Designing an antibody Fv against a bacterial BLUF domain

The chemical problem here is a mixed surface. On this BLUF domain-containing protein, methionines and other nonpolar side chains lie beside arginines and a glutamate, so a binder has to cover greasy patches without stranding charges.

Target sequence: MRTIYQSTDDLGHTLRALKMTKEGHNDPVYMGLVIQDREVLFRTRENSSRDFVLQKIKEFVAGNATSLVSQPA

Starting Fv: VH: EVQLVESGAEVKKPGSSVKVSCKASGGTSDDLAITWVRQAPGQGLEWVGGFVSVLGLENYAQKFQGRVTITADESTSTAYMELTSLTSEDTAVYYCARHKGGLFIGLDPWGQGTLVTVSS VL: DIQLTQSPSSLSASVGDRVTITCQASQDIFYSLNWYQQKPGKAPNLLIYDADTLQTGVPSRFRGSGSGTDFTFTISSLQPEDIATYYCQQGVGSRHTFGQGTRLEIK

Here is the predicted structure of the unmutated complex.
Amino acid sequence: MRTIYQSTDDLGHTLRALKMTKEGHNDPVYMGLVIQDREVLFRTRENSSRDFVLQKIKEFVAGNATSLVSQPA
Amino acid sequence: EVQLVESGAEVKKPGSSVKVSCKASGGTSDDLAITWVRQAPGQGLEWVGGFVSVLGLENYAQKFQGRVTITADESTSTAYMELTSLTSEDTAVYYCARHKGGLFIGLDPWGQGTLVTVSS
Amino acid sequence: DIQLTQSPSSLSASVGDRVTITCQASQDIFYSLNWYQQKPGKAPNLLIYDADTLQTGVPSRFRGSGSGTDFTFTISSLQPEDIATYYCQQGVGSRHTFGQGTRLEIK
């Protein structure tokens, strides 16, 4: 597991994307996190698309996404 | 593939401290994302605290704030939980468990548990 | 702090029965709810994570569903080896909590 993207906005949100190996999968999976003040405000499910998880954490911070979206593994 | 082995049972007097170790071994090189859960006799599971090294976060249940310290030694793949100012209410089995994928997801695997008995 | 309330606290059922246990969170935890089985004298064992994802090696008779605040755990056909206490657990945010447990017995 490793961080492949991280940025912090003007409001103190840290947007982070992680690359991981999932048991039973040949390809890596990704997870996005939004962190503020030692709290995880939002987490994506595991997803095969890096760009999808990045989009979801950016949407959460912008106020466009309020829930996790289910994705096929 | 990852196995967690905890230190042996301990008998402690009230007012003392205990330090339980949890050594990770097996075929992975993932970070030490260890959490600690205790269970008093006949009772449910109670989260004590945990550390996710990749996030640099350690958190404690409010009940234990100020009495518990969770640390890790990456060179030995060993996590530690120290609980101070023990009372008989702290008598429990103390489990270590690993966060799946090194994150705040489900806990797998679990250590075998360490019985800590606090009696005068 | 997020509270998790399991229902029922205990349950008796016959082999072959469908068993349903619920877990209600005091606030929205999205999909971040896990289910564990604990047999007497043993460490808990992860069955389901992220509400509905079956852990590798867990029999397909176990299933989870739900999101937000209301979650359900089901055993489609109870087996003798399923006698255990079952716990839900949330792991979102900075602190984690467990439900109080559901004790499952055979009639």

Every structure and binding outcome here comes from prediction, not measurement. H: and L: mark the antibody's heavy and light chains, each numbered sequentially; unprefixed residues are the target's.

Initially, H:Leu103 in CDR-H3 rests on Met1, Leu18, Met20 and Met31, and H:Phe104 on Val40. In CDR-L2, L:Asp50 pairs with Arg43 and L:Asp52 with Arg45. Each variant is compared with the baseline, the best design so far, and is kept only if it improves on it.

1. My guess from the model is that H:L55F + H:L57Y + H:G101P + L:D52E weakens binding. H:Phe55 reaches Ile35 and Val40, and the Arg38 and Arg45 contacts survive. However, H:Leu103 leaves Met20 and Met31, and L:Ser94 loses its hydrogen bond to Glu39, perhaps outweighing the gain.

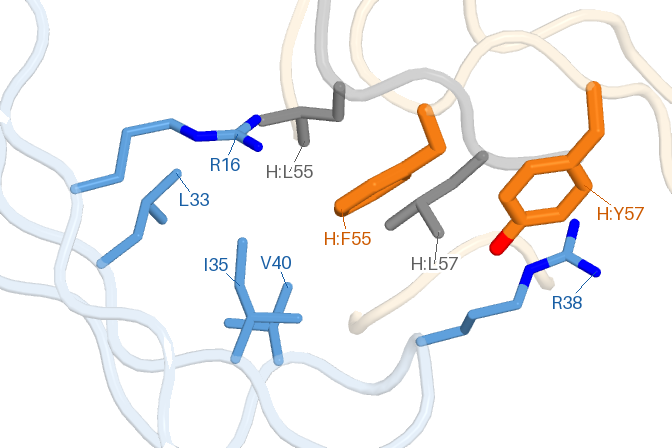
H:L55F and H:L57Y near Ile35, Arg38 and Val40, with old side chains gray, new ones orange and target residues blue. Only one of the repeated predictions is pictured each time, with dashes for its possible hydrogen bonds; some don't hold up in repeat predictions, and the text doesn't count them.

2. L:G91S is expected to leave binding about as is. This CDR-L3 position goes from no stable contact to hydrogen bonding Arg43 through both backbone and side chain. An exposed arginine already bonds well to water, which may limit the benefit.

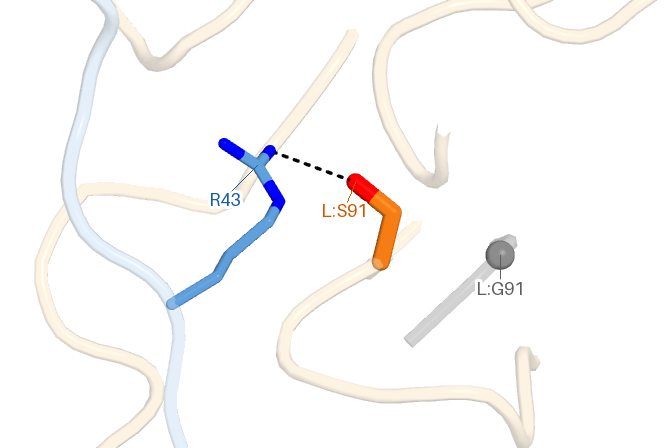
L:G91S beside Arg43.

3. The H:L57K + H:L103N + L:F30L + L:S94T combination roughly spares predicted affinity. Polar H:Asn103 abandons the methionine patch, and L:Thr94 only grazes Glu39. New packing of L:Leu30 on Phe42 and H:Phe104 on Leu33 may compensate.

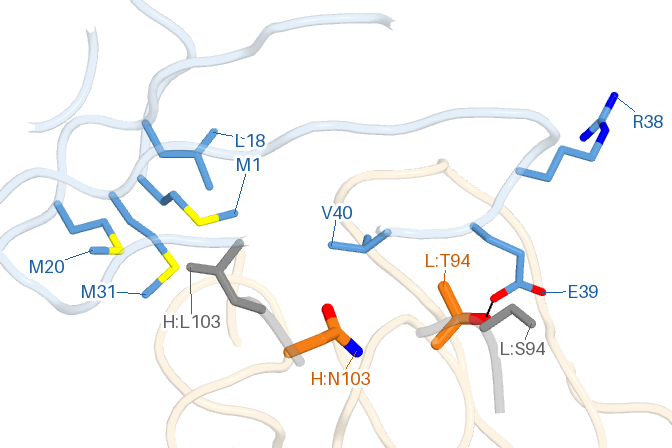
H:L103N and L:S94T with Met1, Leu18, Met20, Met31 and Glu39.

4. The model estimates that L:T53S barely changes binding. Neither residue at this CDR-L2 position holds a lasting target contact, so the lost methyl probably matters little.

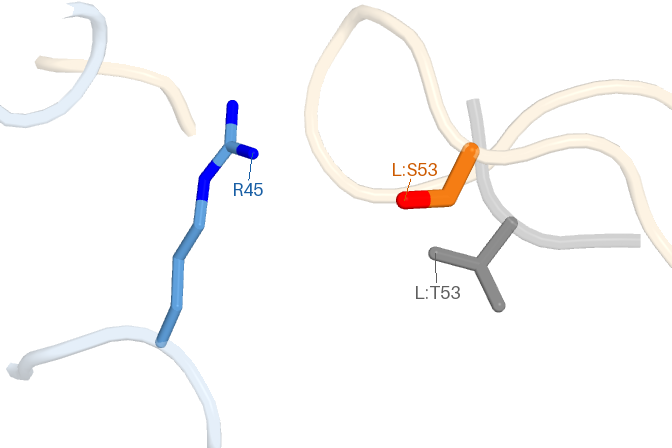
L:T53S near Arg45.

5. Note on H:L55K + H:I105T + L:G93F + L:S94R: predicted binding drops sharply, with no reliable docking arrangement. The set removes H:Ile105, which covers Met31, and L:Ser94, which bonds to Glu39, while adding bulk and charge. No single replacement can be blamed.

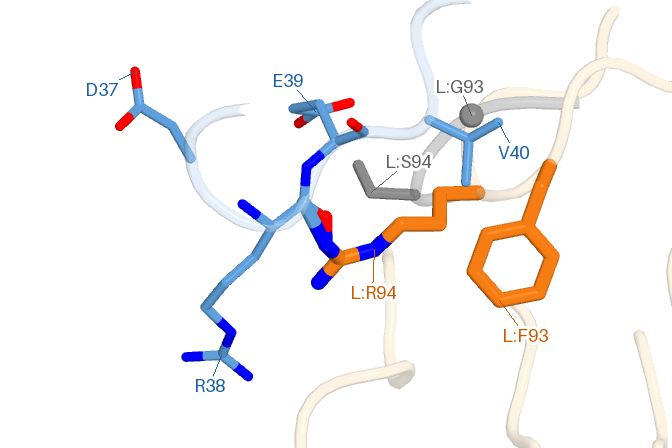
L:S94R and L:G93F near Arg38, Glu39 and Val40.

6. The computed verdict on H:D30Y + H:L57V + H:K100D + L:G93D is reduced binding. H:Val57 still lies against Arg38, but L:Asp93 puts a negative charge beside Glu39, and the L:Ser94 bond to that glutamate disappears. Repulsion is a plausible contributor.

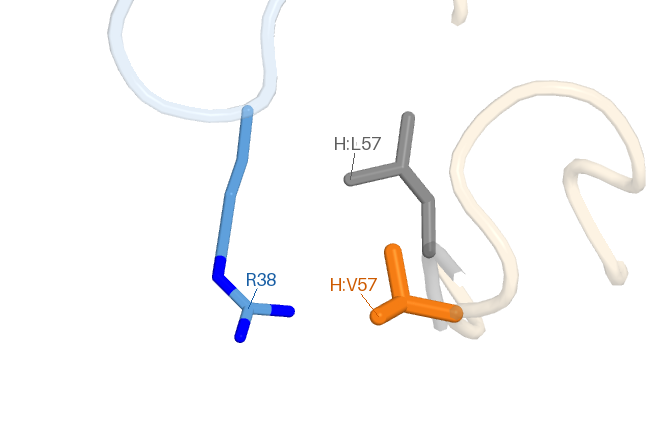
H:L57V beside Arg38.

7. Going by the prediction, my guess is that H:D30E + H:V54S + L:D50S + L:T53I weakens binding. The model cannot place this variant with confidence. Serines replace both the valine covering Met1 and the aspartate paired with Arg43, and either loss could matter.

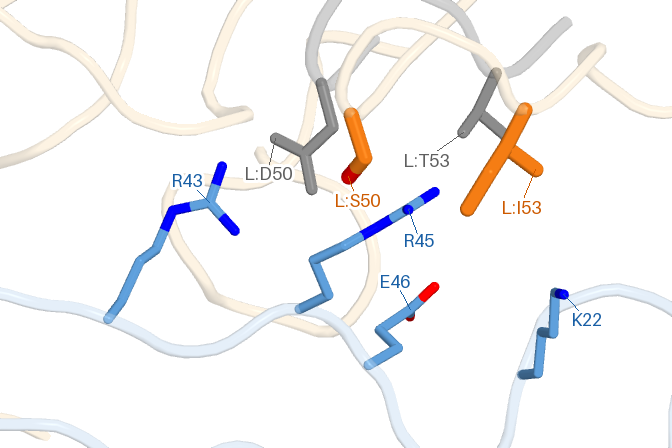
L:D50S and L:T53I near Arg43, Arg45 and Glu46.

8. L:T56N is expected to leave binding essentially as is. Both residues are small and polar, and neither engages the target steadily from this end of CDR-L2.

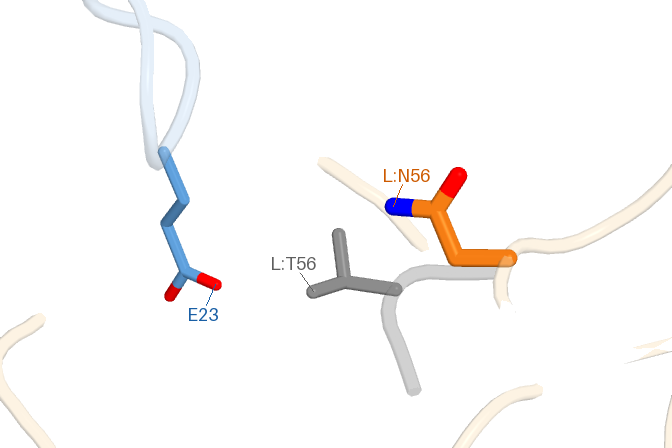
L:T56N with Glu23.

9. The H:L55V + H:N59Q + L:Y31D + L:D50V combination severely compromises predicted affinity and yields no trustworthy pose. It removes the L:Tyr31 ring lying against Arg45 and the L:Asp50 charge facing Arg43, so I suspect a poorer hold on both arginines.

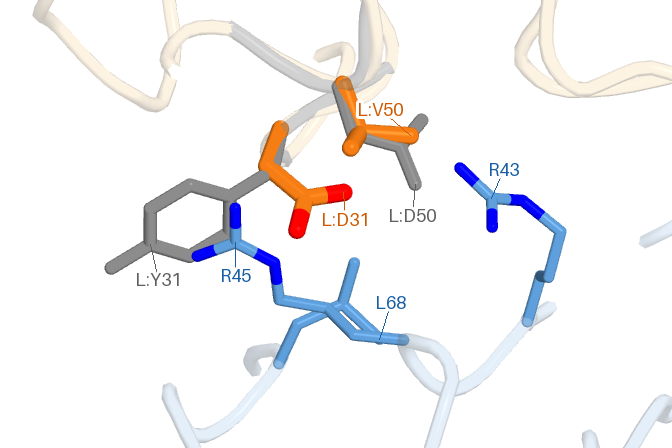
L:Y31D and L:D50V, overlaid on the baseline pose, near Arg43 and Arg45.

10. The model estimates that L:A51T boosts binding, making this the new baseline. Neither residue has a stable target contact, so the effect looks indirect. Over in CDR-H2, H:Glu58 gains a salt bridge to Arg38, and H:Gly56 and H:Asn59 gain hydrogen bonds to it, while L:Ser94 releases Glu39. The contacts do not reveal how the threonine causes this.

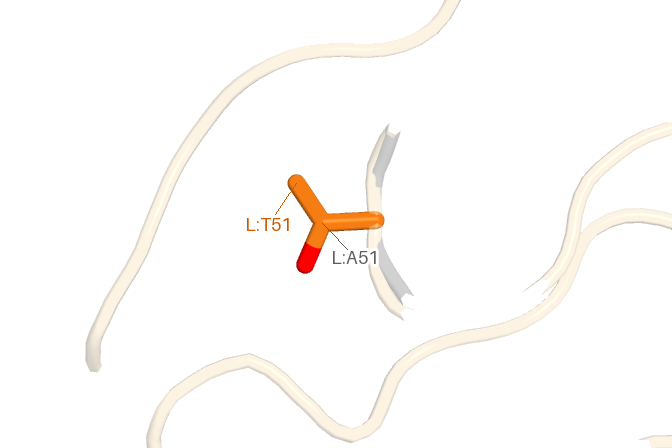
L:A51T, with the previous binder overlaid on the new pose and no target residue close enough to show.

11. Note on L:G93S: predicted binding falls steeply. The CDR-L3 glycine skims Val40, Leu41 and Phe42, whereas serine makes no steady contact. The binder shifts, and H:Gly56 and H:Glu58 lose Arg38. Glycine may allow a close approach or backbone shape that side chains disturb, consistent with the Phe and Asp tried earlier.

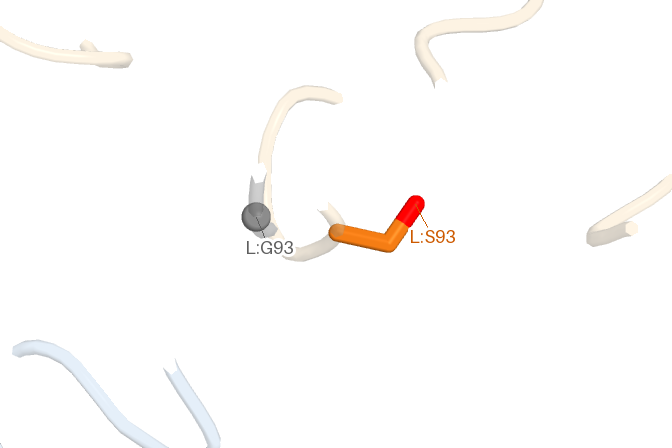
L:G93S, with the previous binder overlaid on the new pose and no target residue within drawing range.

12. The computed verdict on L:V92L is improved binding, and it joins the baseline. Leucine keeps valine's backbone-to-backbone hydrogen bond with Arg43 and adds packing against Phe42. Its extra reach probably buries more of that nonpolar ring.

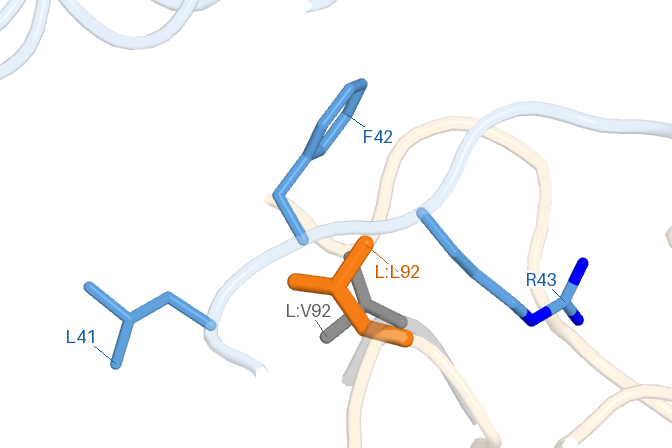
L:V92L with Leu41, Phe42 and Arg43.

13. My model-based guess is that L:F30L + L:Y31S + L:G91R + L:R95L weakens binding. L:Leu30 keeps Phe42 but loses Phe60. L:Ser31 gives up the tyrosine's packing on Thr44 and Arg45 and its bonds to the target backbone, while L:Leu95 cannot retain the Glu39 salt bridge. The pose moves, and the cost may be shared.

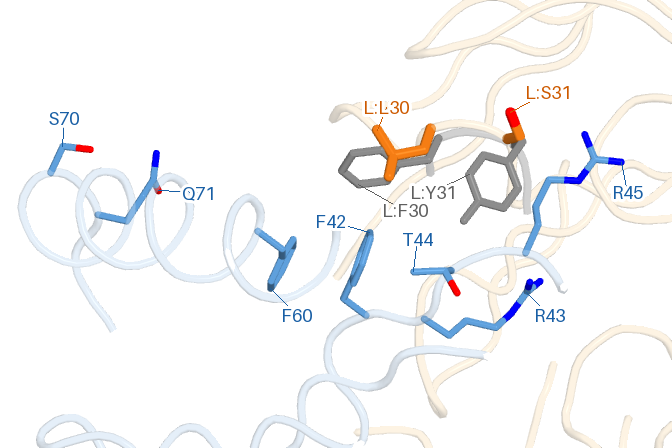
L:F30L and L:Y31S near Phe42, Thr44, Arg45 and Phe60.

14. L:F30Y is expected to leave binding much as it is. Either ring at this CDR-L1 position sits against Phe42 and Phe60, so the hydroxyl appears tolerated without adding much.

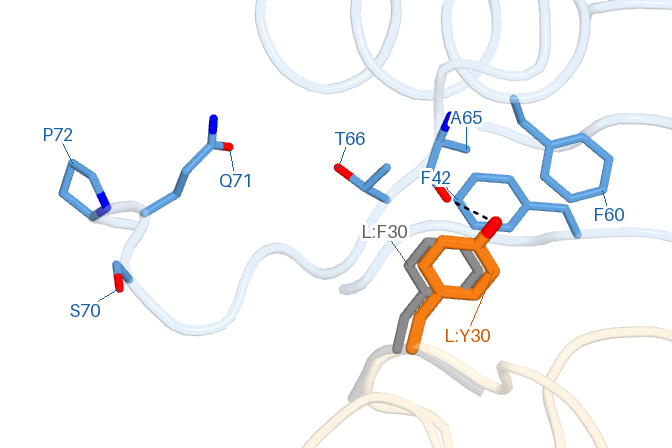
L:F30Y beside Phe42 and Phe60.

15. The H:L57E + L:F30H + L:L92F + L:G93F combination greatly compromises predicted affinity. H:Glu57 gains a salt bridge to Arg38 and L:Phe92 covers Leu41 and Phe42, but L:His30 loses Phe60 and scarcely meets Phe42. The binder also shifts. Given variant 11, replacing L:Gly93 is my leading suspect.

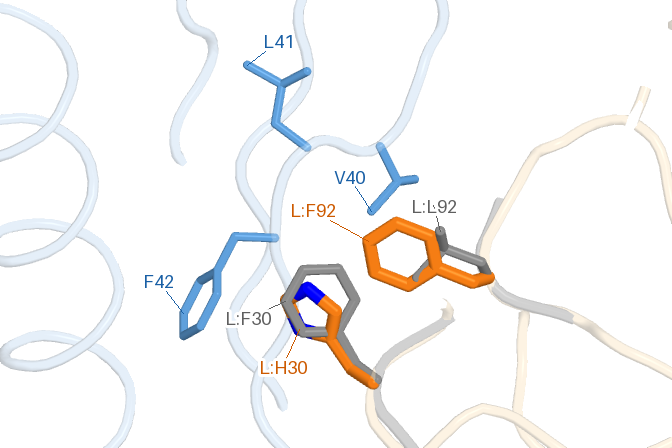
L:F30H and L:L92F near Val40, Leu41 and Phe42, with the previous binder overlaid on the new pose.

16. The model estimates that H:D31R + H:L103I + L:D50N + L:G91N hardly changes binding. In a shifted pose, H:Ile103 keeps the hydrophobic patch apart from Met20, and L:Asn50 hydrogen bonds to Arg43 in place of the salt bridge. That charge therefore seems dispensable in this setting, with new H:Val54 packing on Ile35 and Val40 possibly helping.

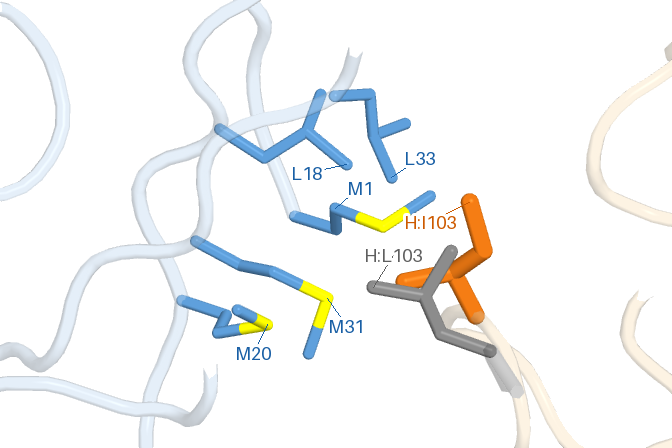
H:L103I among Met1, Leu18, Met20 and Met31.

17. Note on H:I105V + H:G106A + L:F30Y + L:G91S: predicted binding goes up, and all four enter the baseline. H:Val105 keeps Met31 and trades Glu46 for Arg43, which also gains a side-chain hydrogen bond from L:Ser91. H:Ala106 makes no steady contact. The binder reseats, moving H:Leu55 from Arg16 and Leu33 to Ile35 and Glu39. Both light-chain replacements were neutral alone, L:G91S on an earlier baseline, so the gain may come from CDR-H3 or from the combination.

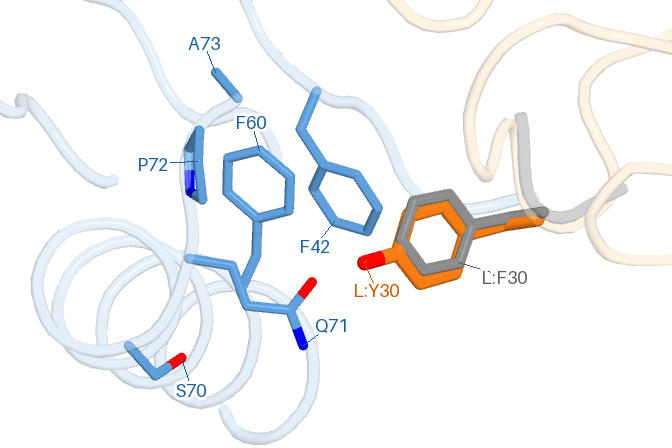
L:F30Y with Phe42, Phe60 and Pro72.

18. The computed verdict on H:S53D + H:F104Y + H:V105T + L:Y31T is reduced binding. H:Tyr104 gains a backbone hydrogen bond to Arg43 but loses Leu33. H:Thr105 only brushes Met31 and Arg43, and L:Thr31 hardly reaches Arg45. Thinner nonpolar coverage is a likely explanation.

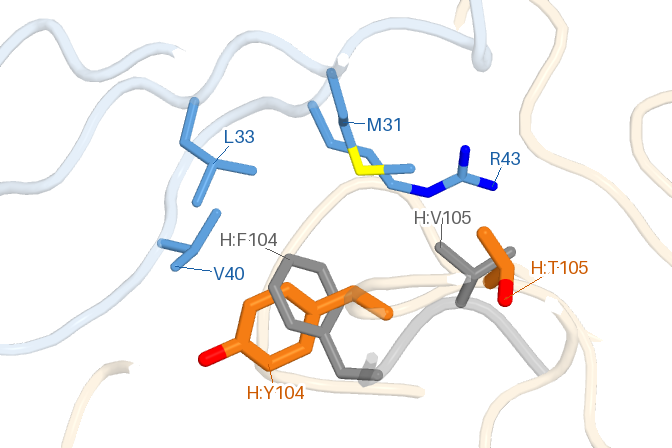
H:F104Y and H:V105T with Met31, Leu33, Val40 and Arg43.

The best design is variant 17, carrying H:I105V + H:G106A + L:F30Y + L:A51T + L:G91S + L:V92L. It has a confidently modelled interface and is predicted to bind far better than the starting Fv.

Final Fv: VH: EVQLVESGAEVKKPGSSVKVSCKASGGTSDDLAITWVRQAPGQGLEWVGGFVSVLGLENYAQKFQGRVTITADESTSTAYMELTSLTSEDTAVYYCARHKGGLFVALDPWGQGTLVTVSS VL: DIQLTQSPSSLSASVGDRVTITCQASQDIYYSLNWYQQKPGKAPNLLIYDTDTLQTGVPSRFRGSGSGTDFTFTISSLQPEDIATYYCQQSLGSRHTFGQGTRLEIK

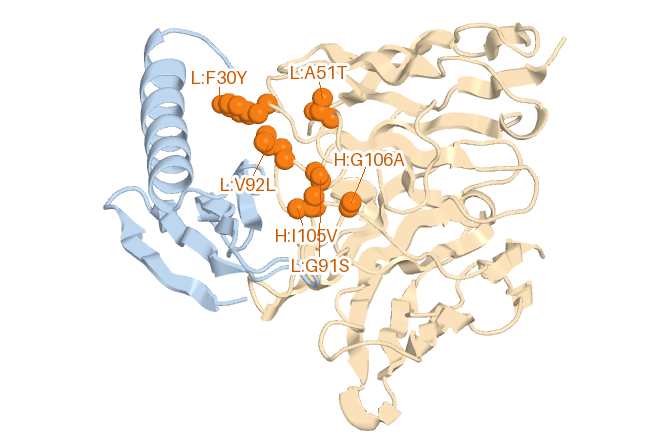
The final complex, with the target pale blue, the binder pale orange and side chains differing from the start as orange spheres.

The predictions favor nonpolar heavy-chain side chains over the target's strands: H:Val54, H:Leu55, H:Leu103, H:Phe104 and H:Val105 together cover Met1, Met20, Met31, Leu33, Ile35 and Val40. Position H:103 shows some latitude. On the light chain, they favor Phe or Tyr at L:30 against Phe42 and Phe60, and leucine over valine at L:92. Threonine at L:51 helps, apparently indirectly.

For the charged residues, the modelled interface supplies L:Asp50 and L:Ser91 to Arg43, L:Asp52 and the L:Tyr31 ring to Arg45, and L:Arg95 to Glu39. Asparagine at L:50 is tolerated in one combination.

The clearest thing to avoid, by these predictions, is replacing L:Gly93. Shrinking L:Tyr31, putting threonine at H:105 and leaving L:50 with Ser or Val also look unfavorable, although each appears only alongside other replacements.